The target is cytidine deaminase from Bacteroidota.

Target sequence: MKKTNFKFEYEVYDSIDELNEQDAKLIEKARKVTKLAYAPYSHFHVGAAAILSNGKIITGTNQENASYPVTICAERSLLSAASSLYPNASVQTMAISYHNQVENASSLKPISPCGMCRQSIMEYEVRANSPIRIILSGIDGKIFIINTIKHLLPLSFTSADLK

Starting nanobody, numbered sequentially along the chain: QVQLQESGGGLVQAGSSLRLACAATGSISNLDIMGWYRQAPGKQRGMVAIITIDGDTLYADSVKGRFTISRDNAKNTVYLQMNSLKPEDTATYYCHAEQYEGPYVVGAFDEYWGQGTQVTVSS

Predicted structure:
């Protein structure tokens, strides 16, 4: 029996003021569009914004459904729109934010994509053969930057496993 | 094409109030987000407040409790009521609007900016 390790580094920033201009604009956009999410059941509003290889910025919000499995997360709605509108562009950086409107809830701690969203983002990295930088933050507070979705989905299932 | 026209800036003493207005003309019926940004010399442009077409709002922490954003959808006009002004609020204030191409605010969008109006708060 052998043990082996998976290690990665991620960046931690105390506020948006520490980011470069482009990253700051993306997380600000993600924070802003949380107000446009449809979350009548959870009151957990998620917004996402990404810059594409063609320089375009595209957004997504979570769109809840009374049948919860039909719900589409902000990241997946963004990726679907990016493919439809700009099929020849890749996603370079994606910022994800949230606003939890449940009484007494905090929205200051960065959150990570759910497992389905991690798998969806992985497909887009594989398609482009290029990493997607992920910026994570709440409506305010600390910011995490992860340089590739592979760090959040070790031993992932990809199209290479189907060949 | 949407054009944004700001008004209401000026020079005031600390503790005073100002009300900014911004009227949108052109394609005016469906501006999904309207709001205000500000930029002090040597600083990045930052969000002050935004308001959705449904009246939902987001404020920067530095202005919460002092500033109130509102909009009149019939006039396509956004307002910023600025109370208890501080010297730190001195900046050029820009009207901002966004219009999303699809339902559910997913995908591409257009954004619009005003030319800016100066607000100066003296001690």
């Amino acid at each position: 029996m052998k043990k082996t390790n998976f290690k990665f580094e991620y960046e931690v920033y105390d506020s948006i003021d520490e980011l470069n201009e482009q990253d700051a604009k993306l997380i600000e956009k993600a924070r802003k569009v949380t107000k446009l999410a449809y979350a009548p059941y959870s009151h957990f509003h998620v917004g996402a914004a990404a810059i594409l290889s063609n320089g375009k910025i595209i957004t997504g919000t979570n769109q809840e459904n009374a049948s919860y499995p039909v719900t589409i997360c902000a990241e997946r709605s963004l990726l679907s729109a990016a493919s439809s509108l700009y099929p020849n562009a890749s996603v370079q950086t994606m910022a994800i934010s949230y606003h939890n409107q449940v009484e007494n809830a905090s929205s200051l701690k960065p959150i990570s994509p759910c497992g389905m969203c991690r798998q969806s983002i992985m497909e887009y990295e594989v398609r482009a053969n290029s990493p997607i930088r992920i910026i994570l933050s709440g409506i305010d507070g600390k910011i995490f930057i992860i340089n590739t979705i592979k760090h959040l989905l070790p031993l992932s299932f990809t199209s290479a496993d189907l060949k | 094409q949407v054009q944004l026209q700001e008004s209401g800036g000026g020079l005031v003493q600390a503790g005073s109030s100002l009300r900014l207005a911004c009227a949108a003309t052109g394609s005016i019926s469906n501006l999904d987000i309207m709001g205000w940004y500000r930029q002090a010399p040597g600083k990045q442009r930052g969000m002050v407040a935004i308001i959705t077409i449904d009246g939902d709002t987001l404020y920067a922490d530095s202005v919460k409790g002092r500033f109130t954003i509102s909009r009149d959808n019939a006039k396509n006009t956004v307002y910023l009521q600025m109370n208890s002004l501080k010297p730190e609020d001195t900046a050029t204030y820009y009207c901002h609007a966004e219009q999303y191409e699809g339902p559910y605010v997913v995908g591409a969008f257009d954004e619009y900016w005003g030319q800016g109006t100066q607000v100066t708060v003296s001690s």

Nothing here is measured: every structure and every effect on binding is a computed prediction.

## Mutant 1: positions 58, 100, 106 and 109

The variant with tyrosine in place of Leu58, tryptophan for Tyr100, aspartate for Val106 and glutamine for Phe109 is predicted to bind far worse than the parent, here the starting nanobody. It has no reliable pose, so only the old contacts offer clues. In CDR2, Leu58 rests against target Lys35 and Ile139. In CDR3, Tyr100 hydrogen-bonds to target Lys29, Val106 touches target Ser77, and Phe109 lies against target Lys29 and Ile57. Making those last two side chains polar may spoil their packing.

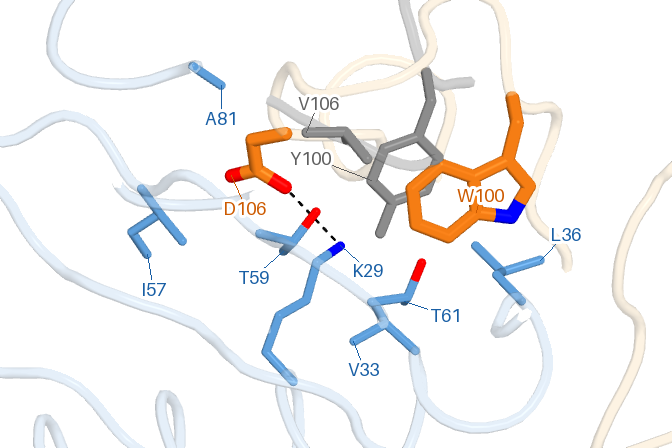
Tryptophan at 100 and aspartate at 106 with target Lys29, Thr59 and Ala81, showing old side chains in gray, new ones in orange and target residues in blue. Throughout, dashed lines are the polar contacts of just the one model drawn; the text goes by what most predictions agree on, which may be fewer bonds.

## Mutant 2: positions 58 and 104

Isoleucine in place of Leu58, lysine in place of Tyr104: predicted binding deteriorates sharply, and no dependable pose emerges. The parent's Tyr104, in CDR3, leans on target Gln63 and makes backbone hydrogen bonds with target Thr61 and Gln63. Lysine swaps that ring for a flexible, charged chain, while isoleucine branches closer to the backbone than leucine. Either could upset the fit.

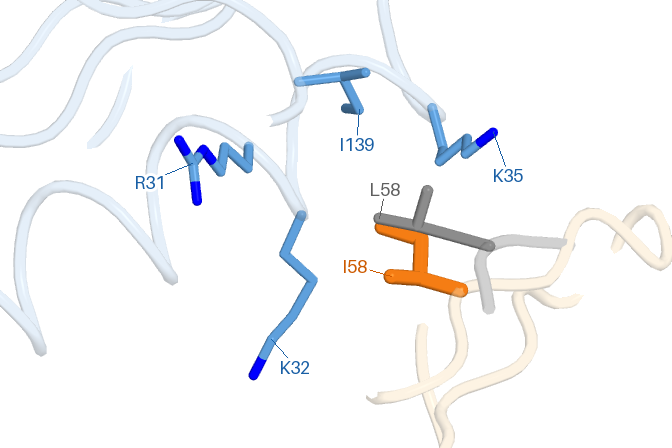
Isoleucine in place of Leu58 with target Arg31, Lys32, Lys35 and Ile139.

## Mutant 3: positions 100 and 104

With leucine in place of Tyr100 and asparagine in place of Tyr104, the binder is expected to bind much less tightly. Leucine cannot supply the hydroxyl for a bond to target Lys29, and asparagine offers less surface to target Gln63. Removing both rings may leave CDR3 poorly supported, though the placement is too uncertain to tell.

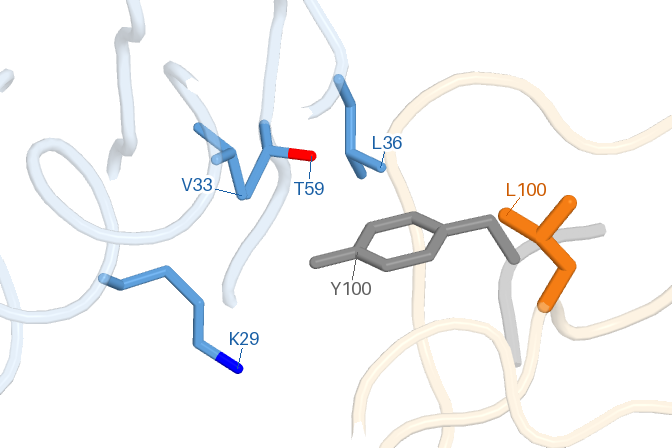
Leucine in place of Tyr100 with target Lys29, Val33, Leu36 and Thr59.

## Mutant 4: positions 58, 98, 106 and 107

Consider valine in place of Leu58, glutamine for Glu98, alanine for Val106 and arginine for Gly107, which together are predicted to worsen binding greatly. The model cannot settle on a pose. In the parent, CDR3's Glu98 forms salt bridges with Lys29 and Lys32 on a target helix, which neutral glutamine cannot do. Gly107 bonds backbone to backbone with Thr59 on a target strand, a close approach that may leave no room for arginine.

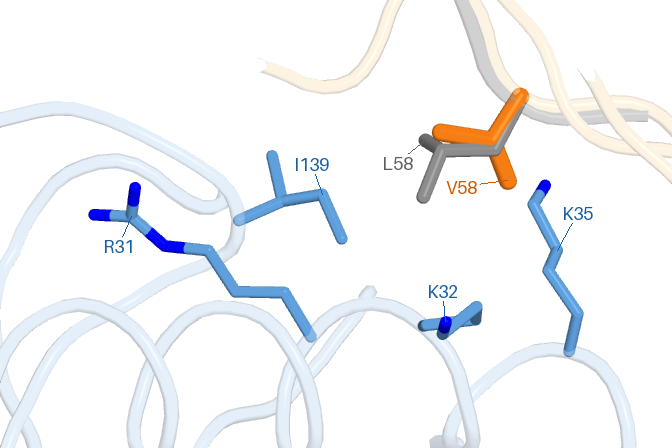
Valine in place of Leu58, overlaid on the parent's pose, with target Arg31, Lys32, Lys35 and Ile139.

## Mutant 5: positions 100 and 109

Leucine in place of Tyr100 with tryptophan in place of Phe109 is likely a major setback, with no credible pose predicted. Both original rings contact target Lys29, and they reach target Thr59 and Ile57 respectively. Shrinking one while enlarging the other may disturb how the loop sits across helix and strand.

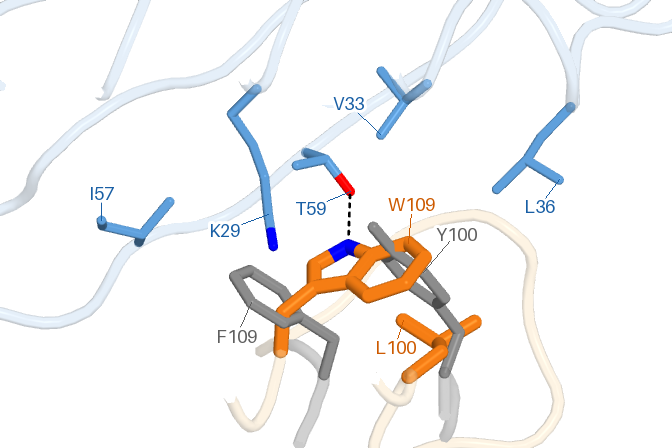
Tryptophan at 109 and leucine at 100 with target Lys29, Ile57 and Thr59.

## Mutant 6: positions 50, 58, 100 and 107

Putting threonine in place of Ile50, valine for Leu58, histidine for Tyr100 and threonine for Gly107 is expected to impair binding severely. The modelled complex is unreliable. The parent's Ile50, in CDR2, lies against target Lys32, and the first two replacements both trim hydrophobic surface facing the target. Threonine at 107 also adds a branched side chain where the backbone meets target Thr59.

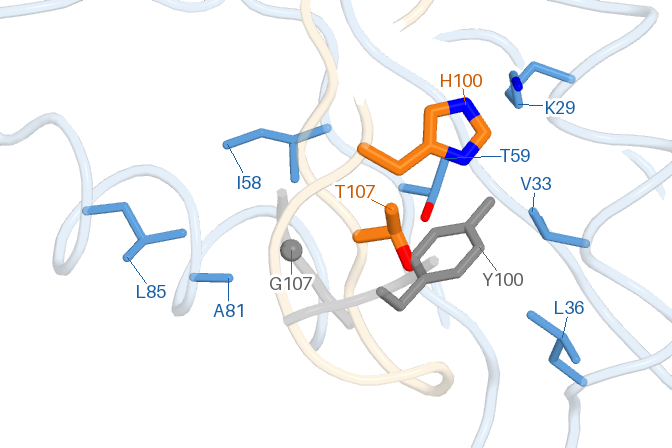
Threonine at 107 and histidine at 100 with target Lys29, Ile58, Thr59 and Leu85.

## Mutant 7: positions 50 and 106

The variant with proline in place of Ile50 and tyrosine in place of Val106 is predicted to bind much worse, and finds no clear pose. Proline removes a backbone NH and could distort the binder's strand beside target Lys32. Tyrosine may simply be too large for valine's spot against target Ser77.

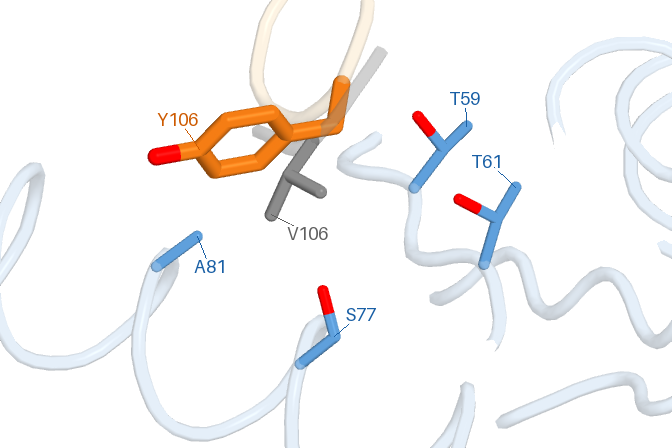
Tyrosine in place of Val106 with target Thr59, Thr61, Ser77 and Ala81.

## Mutant 8: positions 52, 56, 58 and 106

Arginine in place of Thr52, asparagine for Asp56, methionine for Leu58, isoleucine for Val106: computed binding falls far below the parent's. The three original CDR2 residues all touch target Lys35, and Thr52 also meets target Leu36. Adding a positive charge and removing a negative one beside that lysine could be repulsive, but there is no trustworthy pose to check.

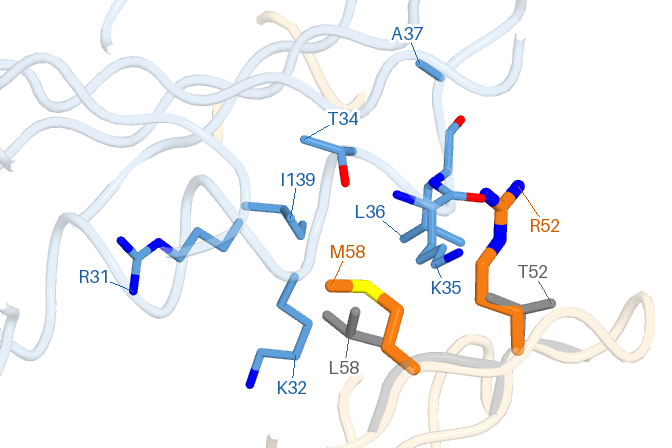
Methionine at 58 and arginine at 52, overlaid on the parent's pose, with target Lys32, Lys35, Leu36 and Ile139.

## Mutant 9: positions 33, 56, 96 and 98

With arginine in place of Ile33, glutamate for Asp56, methionine for His96 and glutamine for Glu98, binding is expected to be far weaker. The binder's position is unresolved. In the parent, target Lys32 is met by Ile33 from CDR1, a hydrogen bond from His96 and a salt bridge from Glu98. This mutant changes all three partners and brings in a like charge, plausibly a poor trade.

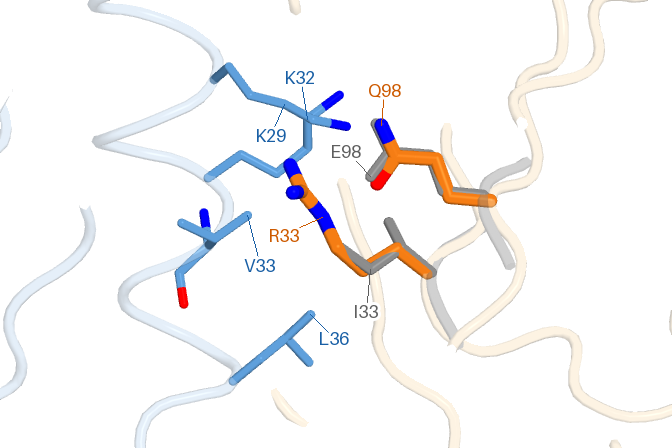
Arginine at 33 and glutamine at 98, overlaid on the parent's pose, with target Lys29, Lys32, Val33 and Leu36.

## Mutant 10: positions 31, 100, 105 and 109

Consider phenylalanine in place of Leu31, leucine for Tyr100, glycine for Val105 and tryptophan for Phe109, which together leave predicted binding about where it was. The pose shifts, and the parent stays.

Leu100 only grazes target Thr59. Gly105 gives up valine's contact with target Leu36 but makes backbone hydrogen bonds with target Thr59 and Gly60. Trp109 spreads over target Lys29, Lys32, Ile57 and Thr59, hydrogen-bonding to the last two. The binder's framework picks up target Glu21 and Asp17, while its Ile33 and Tyr37 lose their packing on the helix.

Mutant 5 has the same Leu100 and Trp109, so the replacements at 31 and 105 account for the recovery. Glycine is the likelier contributor, since position 31 makes no lasting contact before or after.

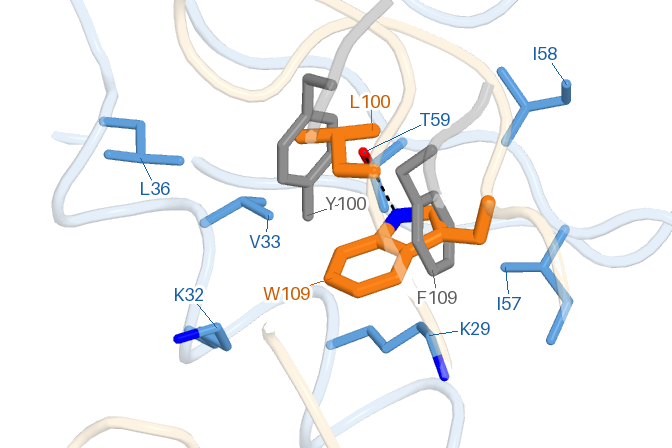
Tryptophan at 109 and leucine at 100 with target Lys29, Lys32, Ile57 and Thr59.

## Mutant 11: positions 58 and 107

Tyrosine in place of Leu58 with asparagine in place of Gly107 is likely a large step backward, and yields no convincing pose. Asparagine may crowd the backbone pairing with target Thr59, or the ring may fit badly by target Lys35 and Ile139. The two effects cannot be separated.

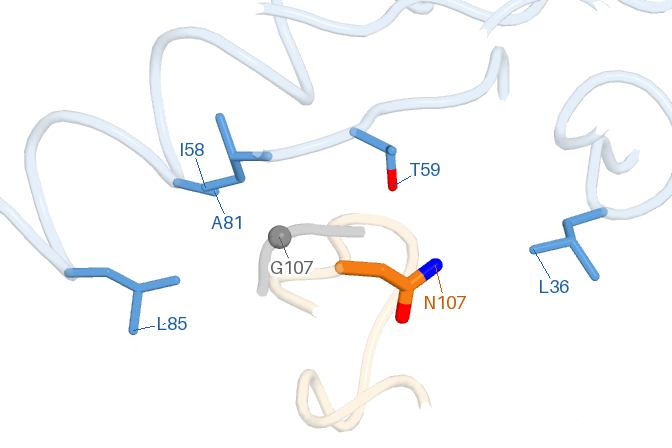
Asparagine in place of Gly107 with target Ile58, Thr59, Ala81 and Leu85.

## Mutant 12: positions 32, 58, 104 and 106

Introducing asparagine in place of Asp32, tyrosine for Leu58, leucine for Tyr104 and serine for Val106 weakens modelled binding a great deal. The pose is again uncertain. The binder's Asp32 only brushes target Leu36, so the lost bulk against target Gln63 and Ser77, or the ring at 58, seems more suspect.

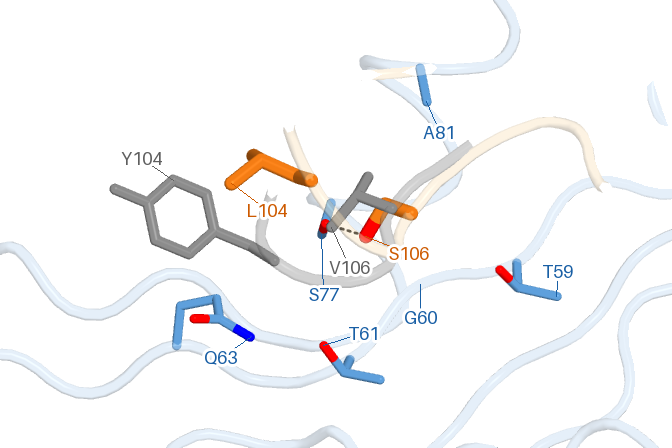
Serine at 106 and leucine at 104 with target Thr61, Gln63 and Ser77.

## Mutant 13: positions 56 and 104

The variant with glycine in place of Asp56 and leucine in place of Tyr104 is predicted to bind worse. Gly56 loses touch with target Lys35. Leu104 still rests on target Gln63 and keeps the backbone bond to target Thr61, but the one to Gln63 disappears. A new salt bridge from the binder's Glu111 to target Lys25 apparently does not make up the difference.

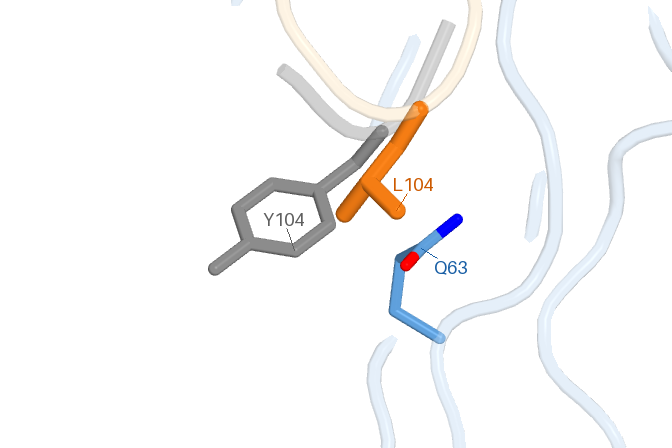
Leucine in place of Tyr104 with target Gln63.

## Mutant 14: positions 52, 58, 104 and 107

Glycine in place of Thr52, proline for Leu58, phenylalanine for Tyr104, leucine for Gly107: predicted binding drops steeply, leaving no well-defined pose. Phenylalanine is a mild change, but glycine strips away the side chain touching target Lys35 and Leu36, proline may distort CDR2, and leucine may push CDR3 off target Thr59.

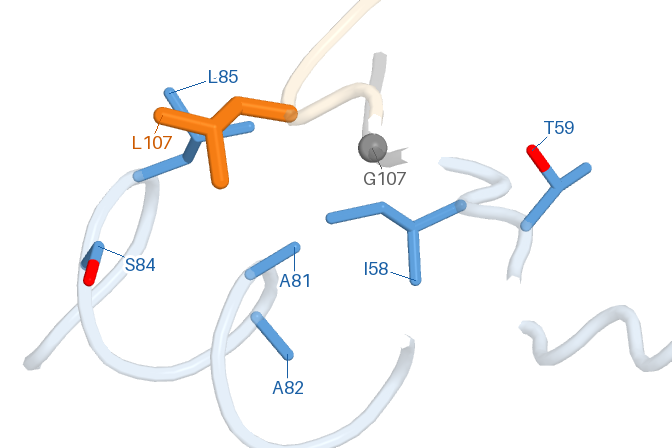
Leucine in place of Gly107, overlaid on the parent's pose, with target Ile58, Thr59, Ala81 and Leu85.

## Mutant 15: positions 99, 105, 106 and 108

With arginine in place of Gln99, glycine for Val105, isoleucine for Val106 and glutamate for Ala108, the binder is expected to bind much more tightly. This becomes the parent, with all four replacements carried forward.

Gly105 trades contact with target Leu36 for a backbone hydrogen bond to target Thr59. Ile106 keeps target Ser77 and extends to target Gly60 and Gln63. Where alanine only skimmed the surface, Glu108 lies along target Leu85 and Tyr86 and hydrogen-bonds to the tyrosine. Position 99 has no persistent contact in either form.

The binder's Tyr100 and Tyr104 also gain target Val33 and Tyr38 respectively, although Glu98 loses its packing against target Lys32. My reading is that CDR3 seats more fully, with no single replacement provably responsible. Mutant 8 also carries Ile106, so that alone is no guarantee.

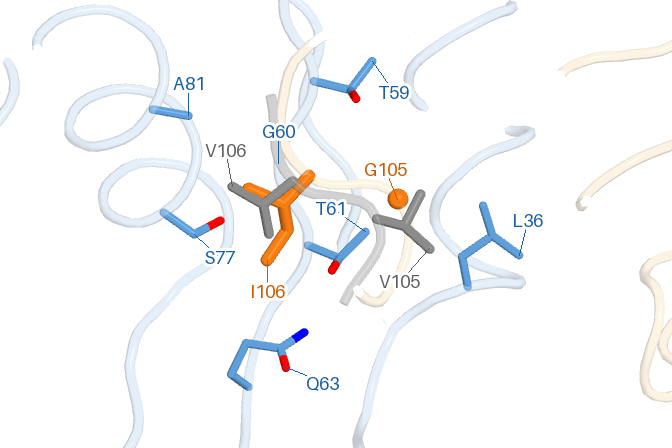
Isoleucine at 106 and glycine at 105 with target Thr59, Gly60, Gln63 and Ser77.

## Mutant 16: positions 53 and 56

Consider arginine in place of Ile53 and serine in place of Asp56, which are predicted to improve binding. Both are kept in the new parent. Asp56 has only marginal contact with target Lys35 in the outgoing parent, whereas Ser56 sits against it, and the binder's Leu58 gains target Lys32. Neither residue at 53 holds a target contact. CDR2 may be settling closer to the helix, though these small changes only partly explain the gain.

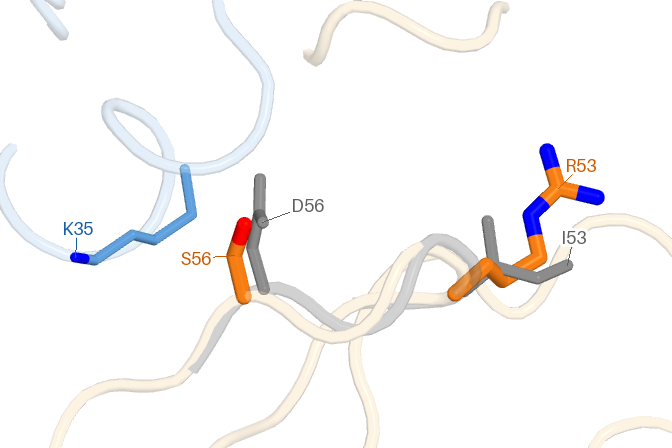
Serine at 56 and arginine at 53 with target Lys35.

## Mutant 17: positions 100 and 106

Leucine in place of Tyr100 with valine in place of Ile106 is likely a setback, so the parent stands. Leu100 keeps target Leu36 but loses target Val33, Thr59 and the hydrogen bond to Lys29. Val106 retains only target Ser77, and the binder's Asp32 comes away from target Leu36. Both smaller side chains seem to underfill their sites.

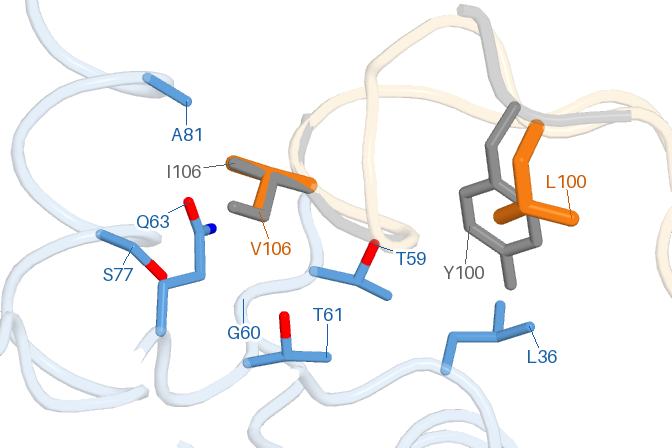
Valine at 106 and leucine at 100 with target Leu36, Thr59, Gly60, Gln63 and Ser77.

## What the predictions favor

The best design overall is mutant 16, carrying Arg53, Ser56, Arg99, Gly105, Ile106 and Glu108. It has a confidently modelled interface and is predicted to bind far better than the start.

Final sequence: QVQLQESGGGLVQAGSSLRLACAATGSISNLDIMGWYRQAPGKQRGMVAIITRDGSTLYADSVKGRFTISRDNAKNTVYLQMNSLKPEDTATYYCHAERYEGPYGIGEFDEYWGQGTQVTVSS

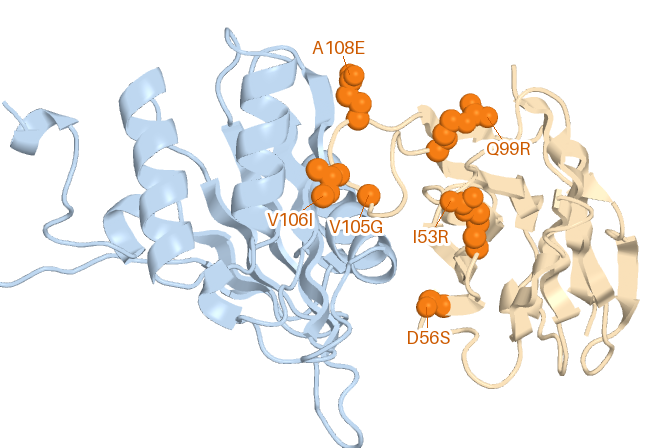
The whole final complex, with the target pale blue, the binder pale orange and side chains that differ from the start as orange spheres.

Along the target strand around Thr59, the predictions favor close backbone contact, with glycine at binder positions 105 and 107. Around these they favor side chains that fill the surface: isoleucine at 106 against target Gly60, Gln63 and Ser77, glutamate at 108 reaching target Leu85 and Tyr86, and aromatic rings at 100, 104 and 109.

On the lysine-rich target helix, they favor an acid at binder position 98 for target Lys29 and Lys32. The binder's Ile33, Ile50, Thr52 and Leu58 cover the nonpolar parts of target Lys32, Lys35 and Leu36, with a small serine at 56 alongside.

The changes to avoid are adding a side chain at 107, replacing Leu58, neutralizing Glu98, shrinking the tyrosines, and putting proline in CDR2 or arginine at 33 or 52. Every mutant changes several positions at once, so these are patterns across predictions, and no single residue's effect is established.